# Side-chain substitutions in a minibinder against a YHYH domain-containing protein

A site built from β-strands and loops poses a mixed chemical problem: a binder must cover nonpolar side chains while supplying partners for the polar groups it shields from water. The target here was such a surface, on a YHYH domain-containing protein from Bacillales, and the binder was an 81-residue miniprotein. All structures and changes in binding were predicted, not measured.

Target sequence: MPVPGNWWEQPRVHTHGFAVPSTIEENHQHLVNGFTKPVNGSSYDRHTHFYNGLTSFEREHYHRYYGETGPAIPLADGSHYHGVSGRVYYNYTSPLPIVFGGVVYSNVERPRHDHKYEGRTGSPLGFYPPNY

Starting binder: QSHHMRIVYDPKYDNVYIFFGGFTMQLKRNPKLSKKIAVAGIEDEKGNFMIMEIKAPDKFTRKNVVKIFKELLKFFKKLFQ

The starting binder presented a five-stranded sheet to the target. Every substitution was made in the binder, each mutant being built from and compared with the best design so far.

## 1. I7L/E43S

The I7L/E43S mutant's predicted engagement with the target faded, and it was discarded. Binder I7, on strand 1, had only grazed target F127, whereas E43, on strand 4, had hydrogen-bonded to target N52 and formed a salt bridge with R64. Serine is short and uncharged, so losing that bridge was a plausible cause, but the mutant had no reliable pose and neither substitution was tested alone.

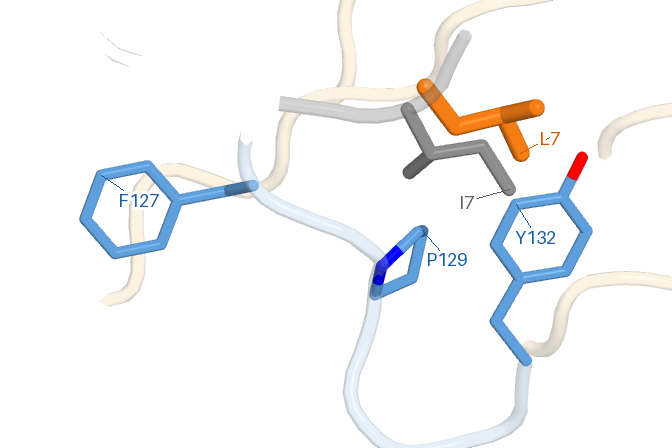
Binder I7L near target F127, P129 and Y132, with the old side chain gray, the new one orange and target residues blue. Only one of the repeated predictions is pictured each time, with dashes for its possible hydrogen bonds; some don't hold up in repeat predictions, and the text doesn't count them.

## 2. K32W/M50Q

Under K32W/M50Q, predicted affinity went down, and the starting design was retained. The binder's loop residue K32 had paired with target E58, and M50, on strand 5, had rested against target F100. Tryptophan removed the complementary charge and glutamine made a nonpolar contact polar. Either could have mattered, and the mutant could not be placed with confidence.

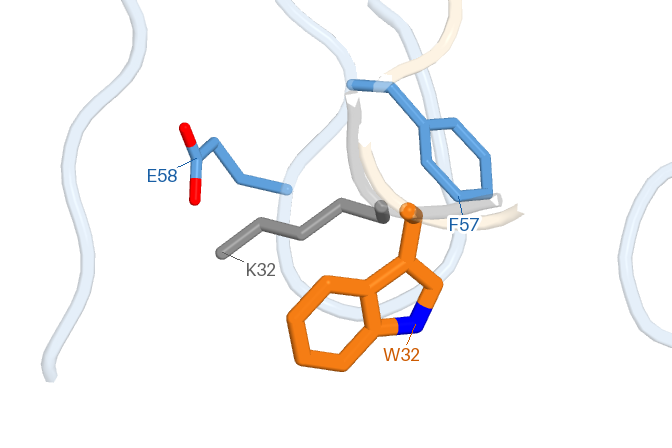
K32W near target F57 and E58, with the mutant laid onto the earlier design's pose.

## 3. Y17N/M52R

Versus the starting design, Y17N/M52R was predicted to bind far better, and both substitutions were carried forward. On binder strand 2, Y17 had hydrogen-bonded to the backbone of target N33 and lain against G34 and F35; the smaller asparagine retained only the F35 contact. M52, on strand 5, had brushed target F100, while arginine found no steady partner.

Binder Q26 also gained a hydrogen bond to target Y65 and lost its packing against G53. Removing the bulky tyrosine may have let the sheet settle differently, but the contacts did not clearly explain so large a gain or assign it to either substitution.

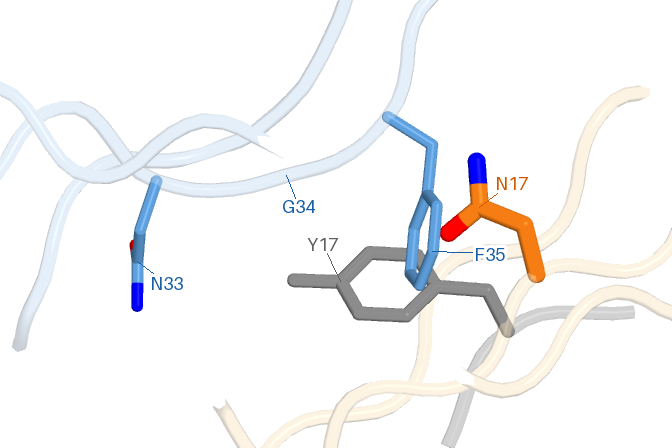
Y17N beside target N33, G34 and F35.

## 4. D10T

With D10T, binding was expected to be poorer, and the mutant was set aside. Binder D10, on strand 1, had packed against target F35, which threonine scarcely reached. The β-branched side chain may have fitted this position less well, although the removal of a charge could also have contributed.

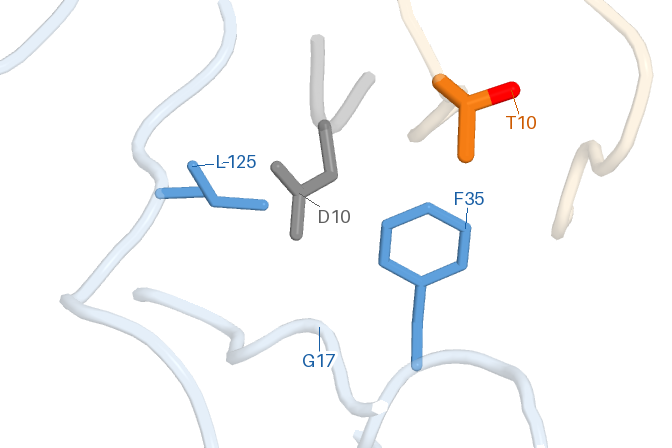
D10T with target G17, F35 and L125.

## 5. I51V

The I51V mutant's predicted engagement fell sharply, so isoleucine stayed. Binder I51, on strand 5, had sat against target L54, and the mutant yielded no dependable pose. Valine preserves β-branching and lacks just one methylene group, which suggested that this hydrophobic contact needed the full reach of isoleucine.

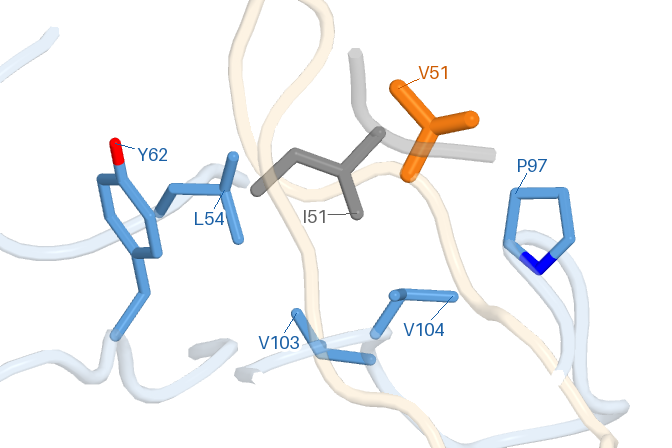
I51V near target L54, Y62 and V103, with the mutant laid onto the earlier design's pose.

## 6. L33K/F49E

Under L33K/F49E, predicted affinity dropped steeply, and neither substitution was kept. Lysine at binder loop position 33 touched target F57, as leucine had. On strand 5, F49 had covered target L54 and R64; glutamate instead formed a salt bridge with R64 and a hydrogen bond to Y66. Binder Q26 lost its bond to target Y65. The new polar contacts may not have repaid the cost of desolvating a carboxylate and uncovering L54, though a contribution from L33K could not be excluded.

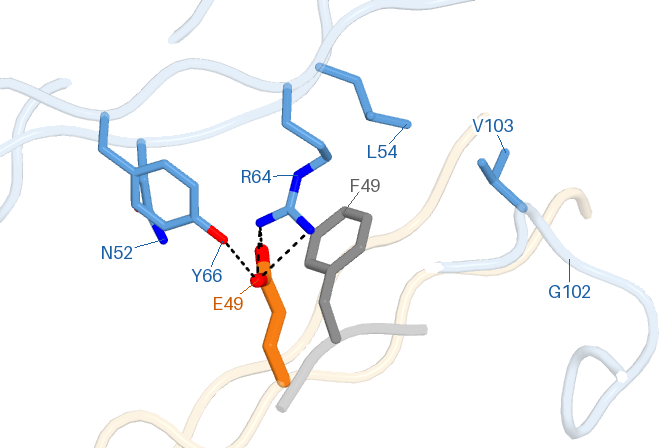
F49E among target L54, R64 and Y66.

## 7. Y9G/D10Y

Versus the best design so far, Y9G/D10Y was predicted to bind far worse and was dropped. Position 9, on binder strand 1, was marginal to target F35 before and after, but tyrosine at position 10 lost the packing that aspartate had made there. Binder Y13 also left target A19, and N30 lost a hydrogen bond to target Y62. Glycine may have loosened the strand, while the loss of F35 packing echoed D10T.

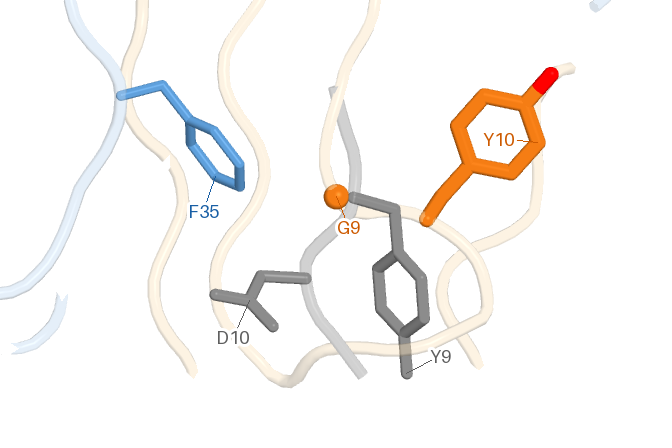
Y9G/D10Y near target F35, with the old binder laid onto the new pose.

## 8. V8F/Y9F

With V8F/Y9F, binding was expected to be better, and this mutant became the best design so far. Binder V8, on strand 1, had reached only target F35, whereas phenylalanine spanned T15, F35, L125 and G126. Position 9 remained peripheral. Binder N17 gained a hydrogen bond to the backbone of target F35 and K28 settled against T55, although N30 lost its bond to Y62. Burial of the larger ring at position 8 was the likeliest explanation, but it was not separated from Y9F.

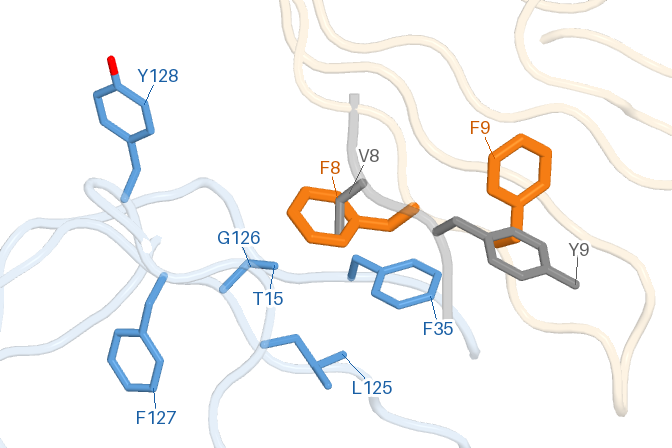
V8F/Y9F with target T15, F35, L125 and G126.

## 9. N17Q/F80E

The N17Q/F80E mutant's predicted engagement weakened, and it was not adopted. Glutamine at binder position 17 still touched target F35 but lost the backbone hydrogen bond, perhaps because its amide extended too far. In the binder's helix, F80 had rested on target P97, while glutamate made no lasting contact. Binder R6 and I51 also lost their packing against target P38 and V103, respectively, and Q26 its bond to the N33 backbone, so the loss had no single evident source.

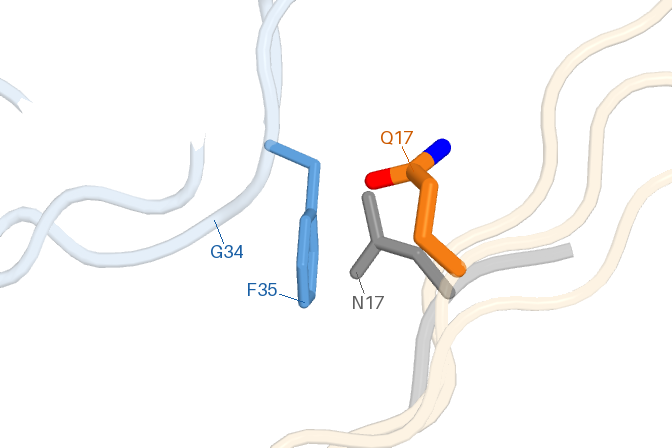
N17Q beside target G34 and F35.

## 10. F19L/F49W

Under F19L/F49W, predicted affinity went down substantially, leaving the best design so far unchanged. Binder F19, on strand 2, had lain along target F35, T36, K37 and P38, and F49 against target R64 and I98. Leucine offers less flat surface and tryptophan needs more room, but without a credible pose neither effect could be confirmed.

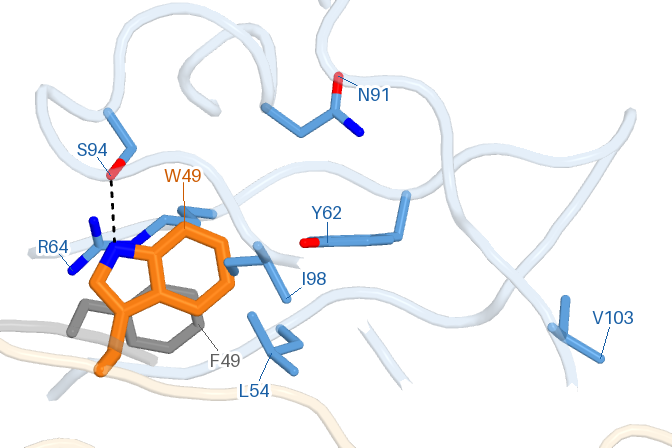
F49W among target L54, Y62, R64 and I98.

## 11. F8M/K28N

Versus the best design so far, F8M/K28N was predicted to bind worse and was rejected. Methionine at binder position 8 kept target F35 and L125 but lost T15 and G126. On strand 3, K28 had hydrogen-bonded to the target's N33 side chain and the N33 and L54 backbones, while packing against L54 and T55. The shorter asparagine retained only the L54 backbone bond. The pose shifted, and new contacts from binder D10, Y13 and N15 to target N33 apparently failed to compensate.

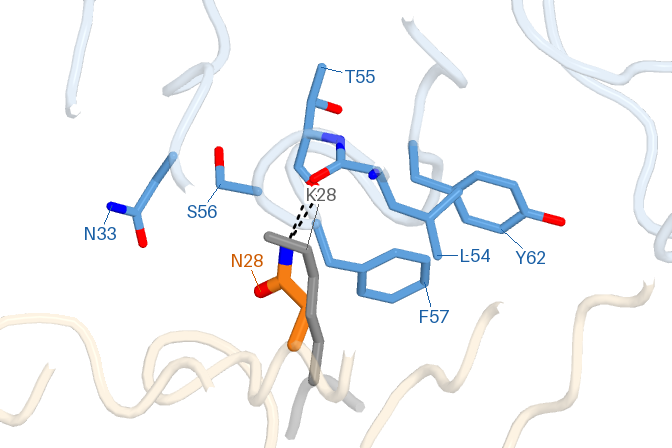
K28N near target N33, L54 and T55.

## 12. E43V/F80Y

With E43V/F80Y, binding was expected to be much poorer, and both original residues were retained. Valine could not reproduce the polar bonds from binder E43 to target N52 and R64, while tyrosine added a hydroxyl to the ring that had met target P97. No trustworthy pose emerged. Together with the E43S-containing mutant, this suggested a need for the carboxylate, although both carried a second substitution.

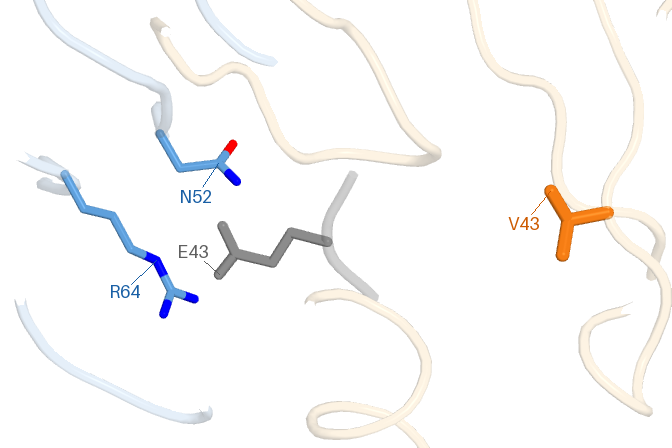
E43V near target N52 and R64, with the mutant laid onto the earlier design's pose.

## 13. Q26Y

The Q26Y mutant's predicted engagement faded markedly, so glutamine was kept. From binder strand 3, Q26 had hydrogen-bonded to target Y65 and to the backbones of N33 and L54. Tyrosine replaced these bonds with packing against G53 and L54. Binder N17 also lost its bond to the target F35 backbone, and F8 its contact with G126. An amide can both donate and accept hydrogen bonds, and the ring probably covered backbone groups without satisfying them.

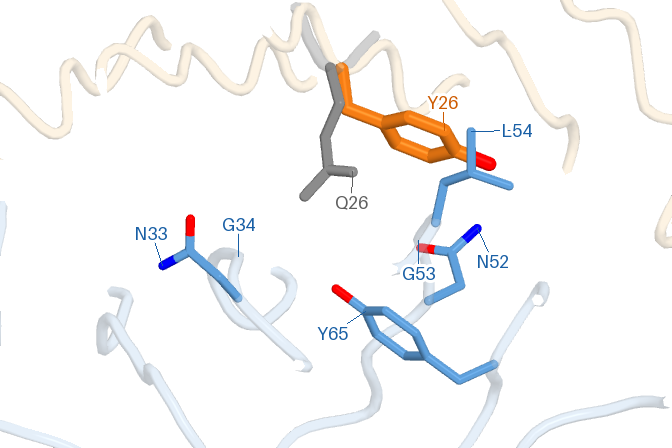
Q26Y among target N33, G53, L54 and Y65.

## 14. F19L/I51V

Under F19L/I51V, predicted affinity fell a long way, and the mutant was discarded. Leucine at binder position 19 left the target's F35–P38 segment for T15. Valine at position 51 lost target V103 and merely skimmed Y62. Binder R6 lost target P38, D10 lost F35, and N17 lost its backbone bond. Because I51V alone had been costly in an earlier design, this result could not establish the effect of F19L.

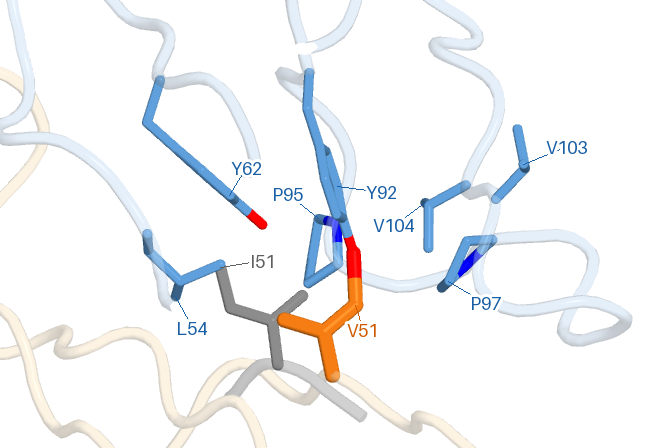
I51V near target L54, Y62 and V103.

## 15. G41L

Versus the best design so far, G41L was predicted to bind better, and it was carried forward. Binder G41, on strand 4, had hardly contacted target L54. Leucine packed against G53, L54 and R64, probably filling space left empty by glycine. The pose shifted: binder T24 gained packing against target K37 and a hydrogen bond to N52, and K32 gained packing against E58, while I51 left V103.

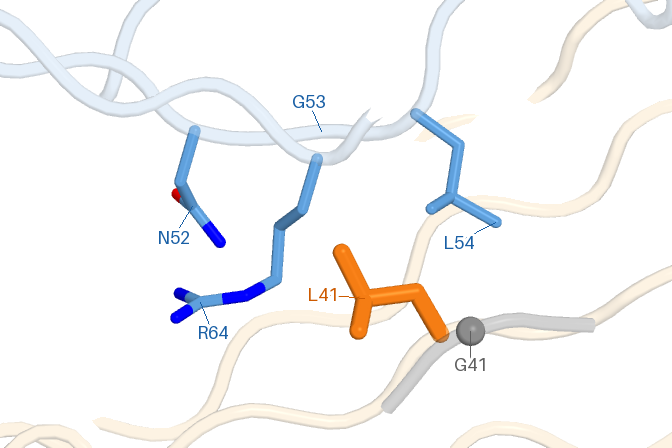
G41L with target N52, G53, L54 and R64.

## 16. F19I

With F19I, binding was expected to be far poorer, so phenylalanine remained. Of the target's F35–P38 segment, isoleucine reached only P38. The binder shifted, losing the contacts of H4 with target Y128, R6 with P38 and F8 with F35. New contacts, including R6 with target F127 and Q26 with the F35 backbone, did not appear to offset these losses. This single substitution, consistent with both F19L mutants, suggested that branched aliphatic groups could not replace the flat ring.

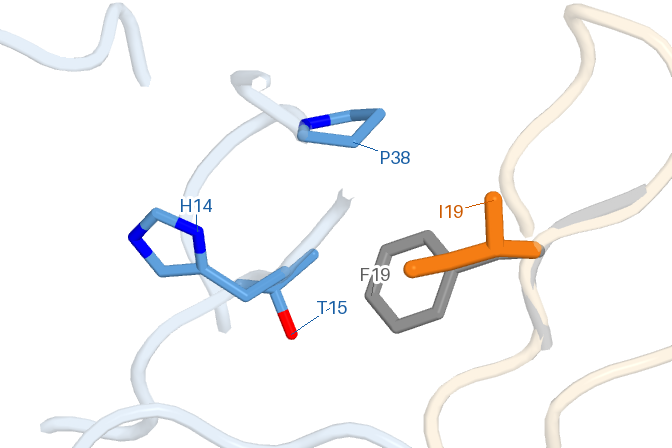
F19I near target H14, T15 and P38, with the old binder laid onto the new pose.

## 17. F8G/T24S

The F8G/T24S mutant's predicted engagement declined, and it was not kept. Glycine at binder position 8 gave up the patch around target T15, L125 and G126 and only grazed F35. Serine at position 24, on strand 3, lost threonine's packing against target K37 and its hydrogen bond to N52. In the shifted pose, binder M5 reached target P129 and Y132, but K32 lost its salt bridge with E58. Both substitutions removed contact surface, and either could have driven the loss.

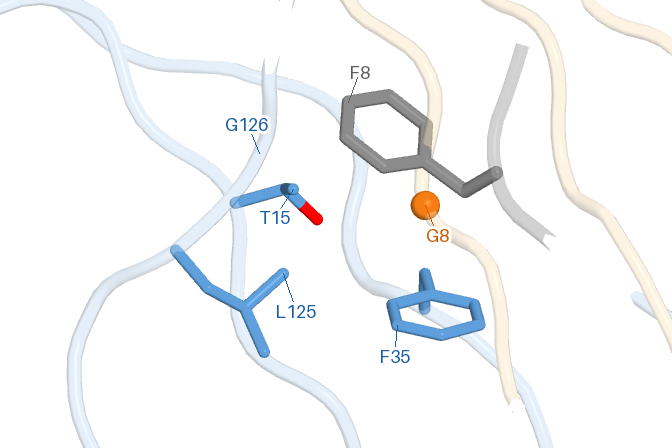
F8G with target T15, F35, L125 and G126.

## Final design and the target's preferences

The best design overall was mutant 15, which carried V8F/Y9F/Y17N/G41L/M52R. It had a confidently modelled interface and was predicted to bind far better than the starting design.

Final binder: QSHHMRIFFDPKYDNVNIFFGGFTMQLKRNPKLSKKIAVALIEDEKGNFMIREIKAPDKFTRKNVVKIFKELLKFFKKLFQ

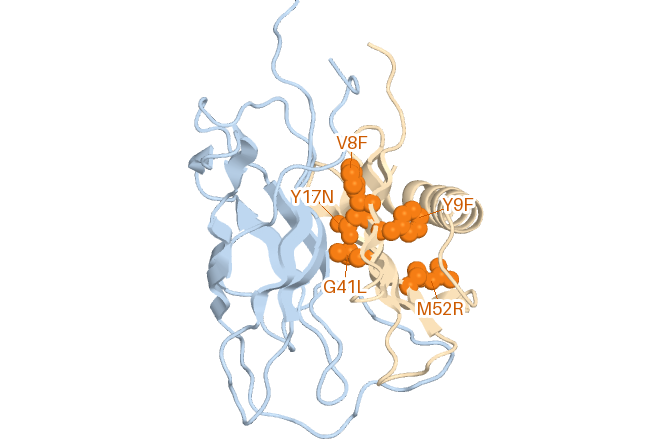
The final complex, with the target pale blue, the binder pale orange and side chains that differ from the start shown as orange spheres.

The predictions favored nonpolar cover on either side of a polar center. Around target F35, they favored phenylalanine at binder position 19, along the F35–P38 segment, and at position 8, reaching T15, L125 and G126. Around target L54 and R64, they favored leucine at 41, isoleucine at 51 and phenylalanine at 49.

Between these patches, the target's N33, F35 and L54 backbone groups were best served by binder N17, Q26 and K28, whose polar ends could reach them. At the margins, the favored designs kept D10 against target F35, E43 opposite N52 and R64, and K32 opposite E58.

The evidence was most direct at binder positions 10, 19, 26, 41 and 51, which were changed singly; the other preferences were inferred from paired substitutions. The predictions argued against shrinking the hydrophobic anchors, replacing the ring at 19 with an aliphatic group or the amide at 26 with a ring, removing the paired charges, and trading nonpolar cover at 49 for another salt bridge.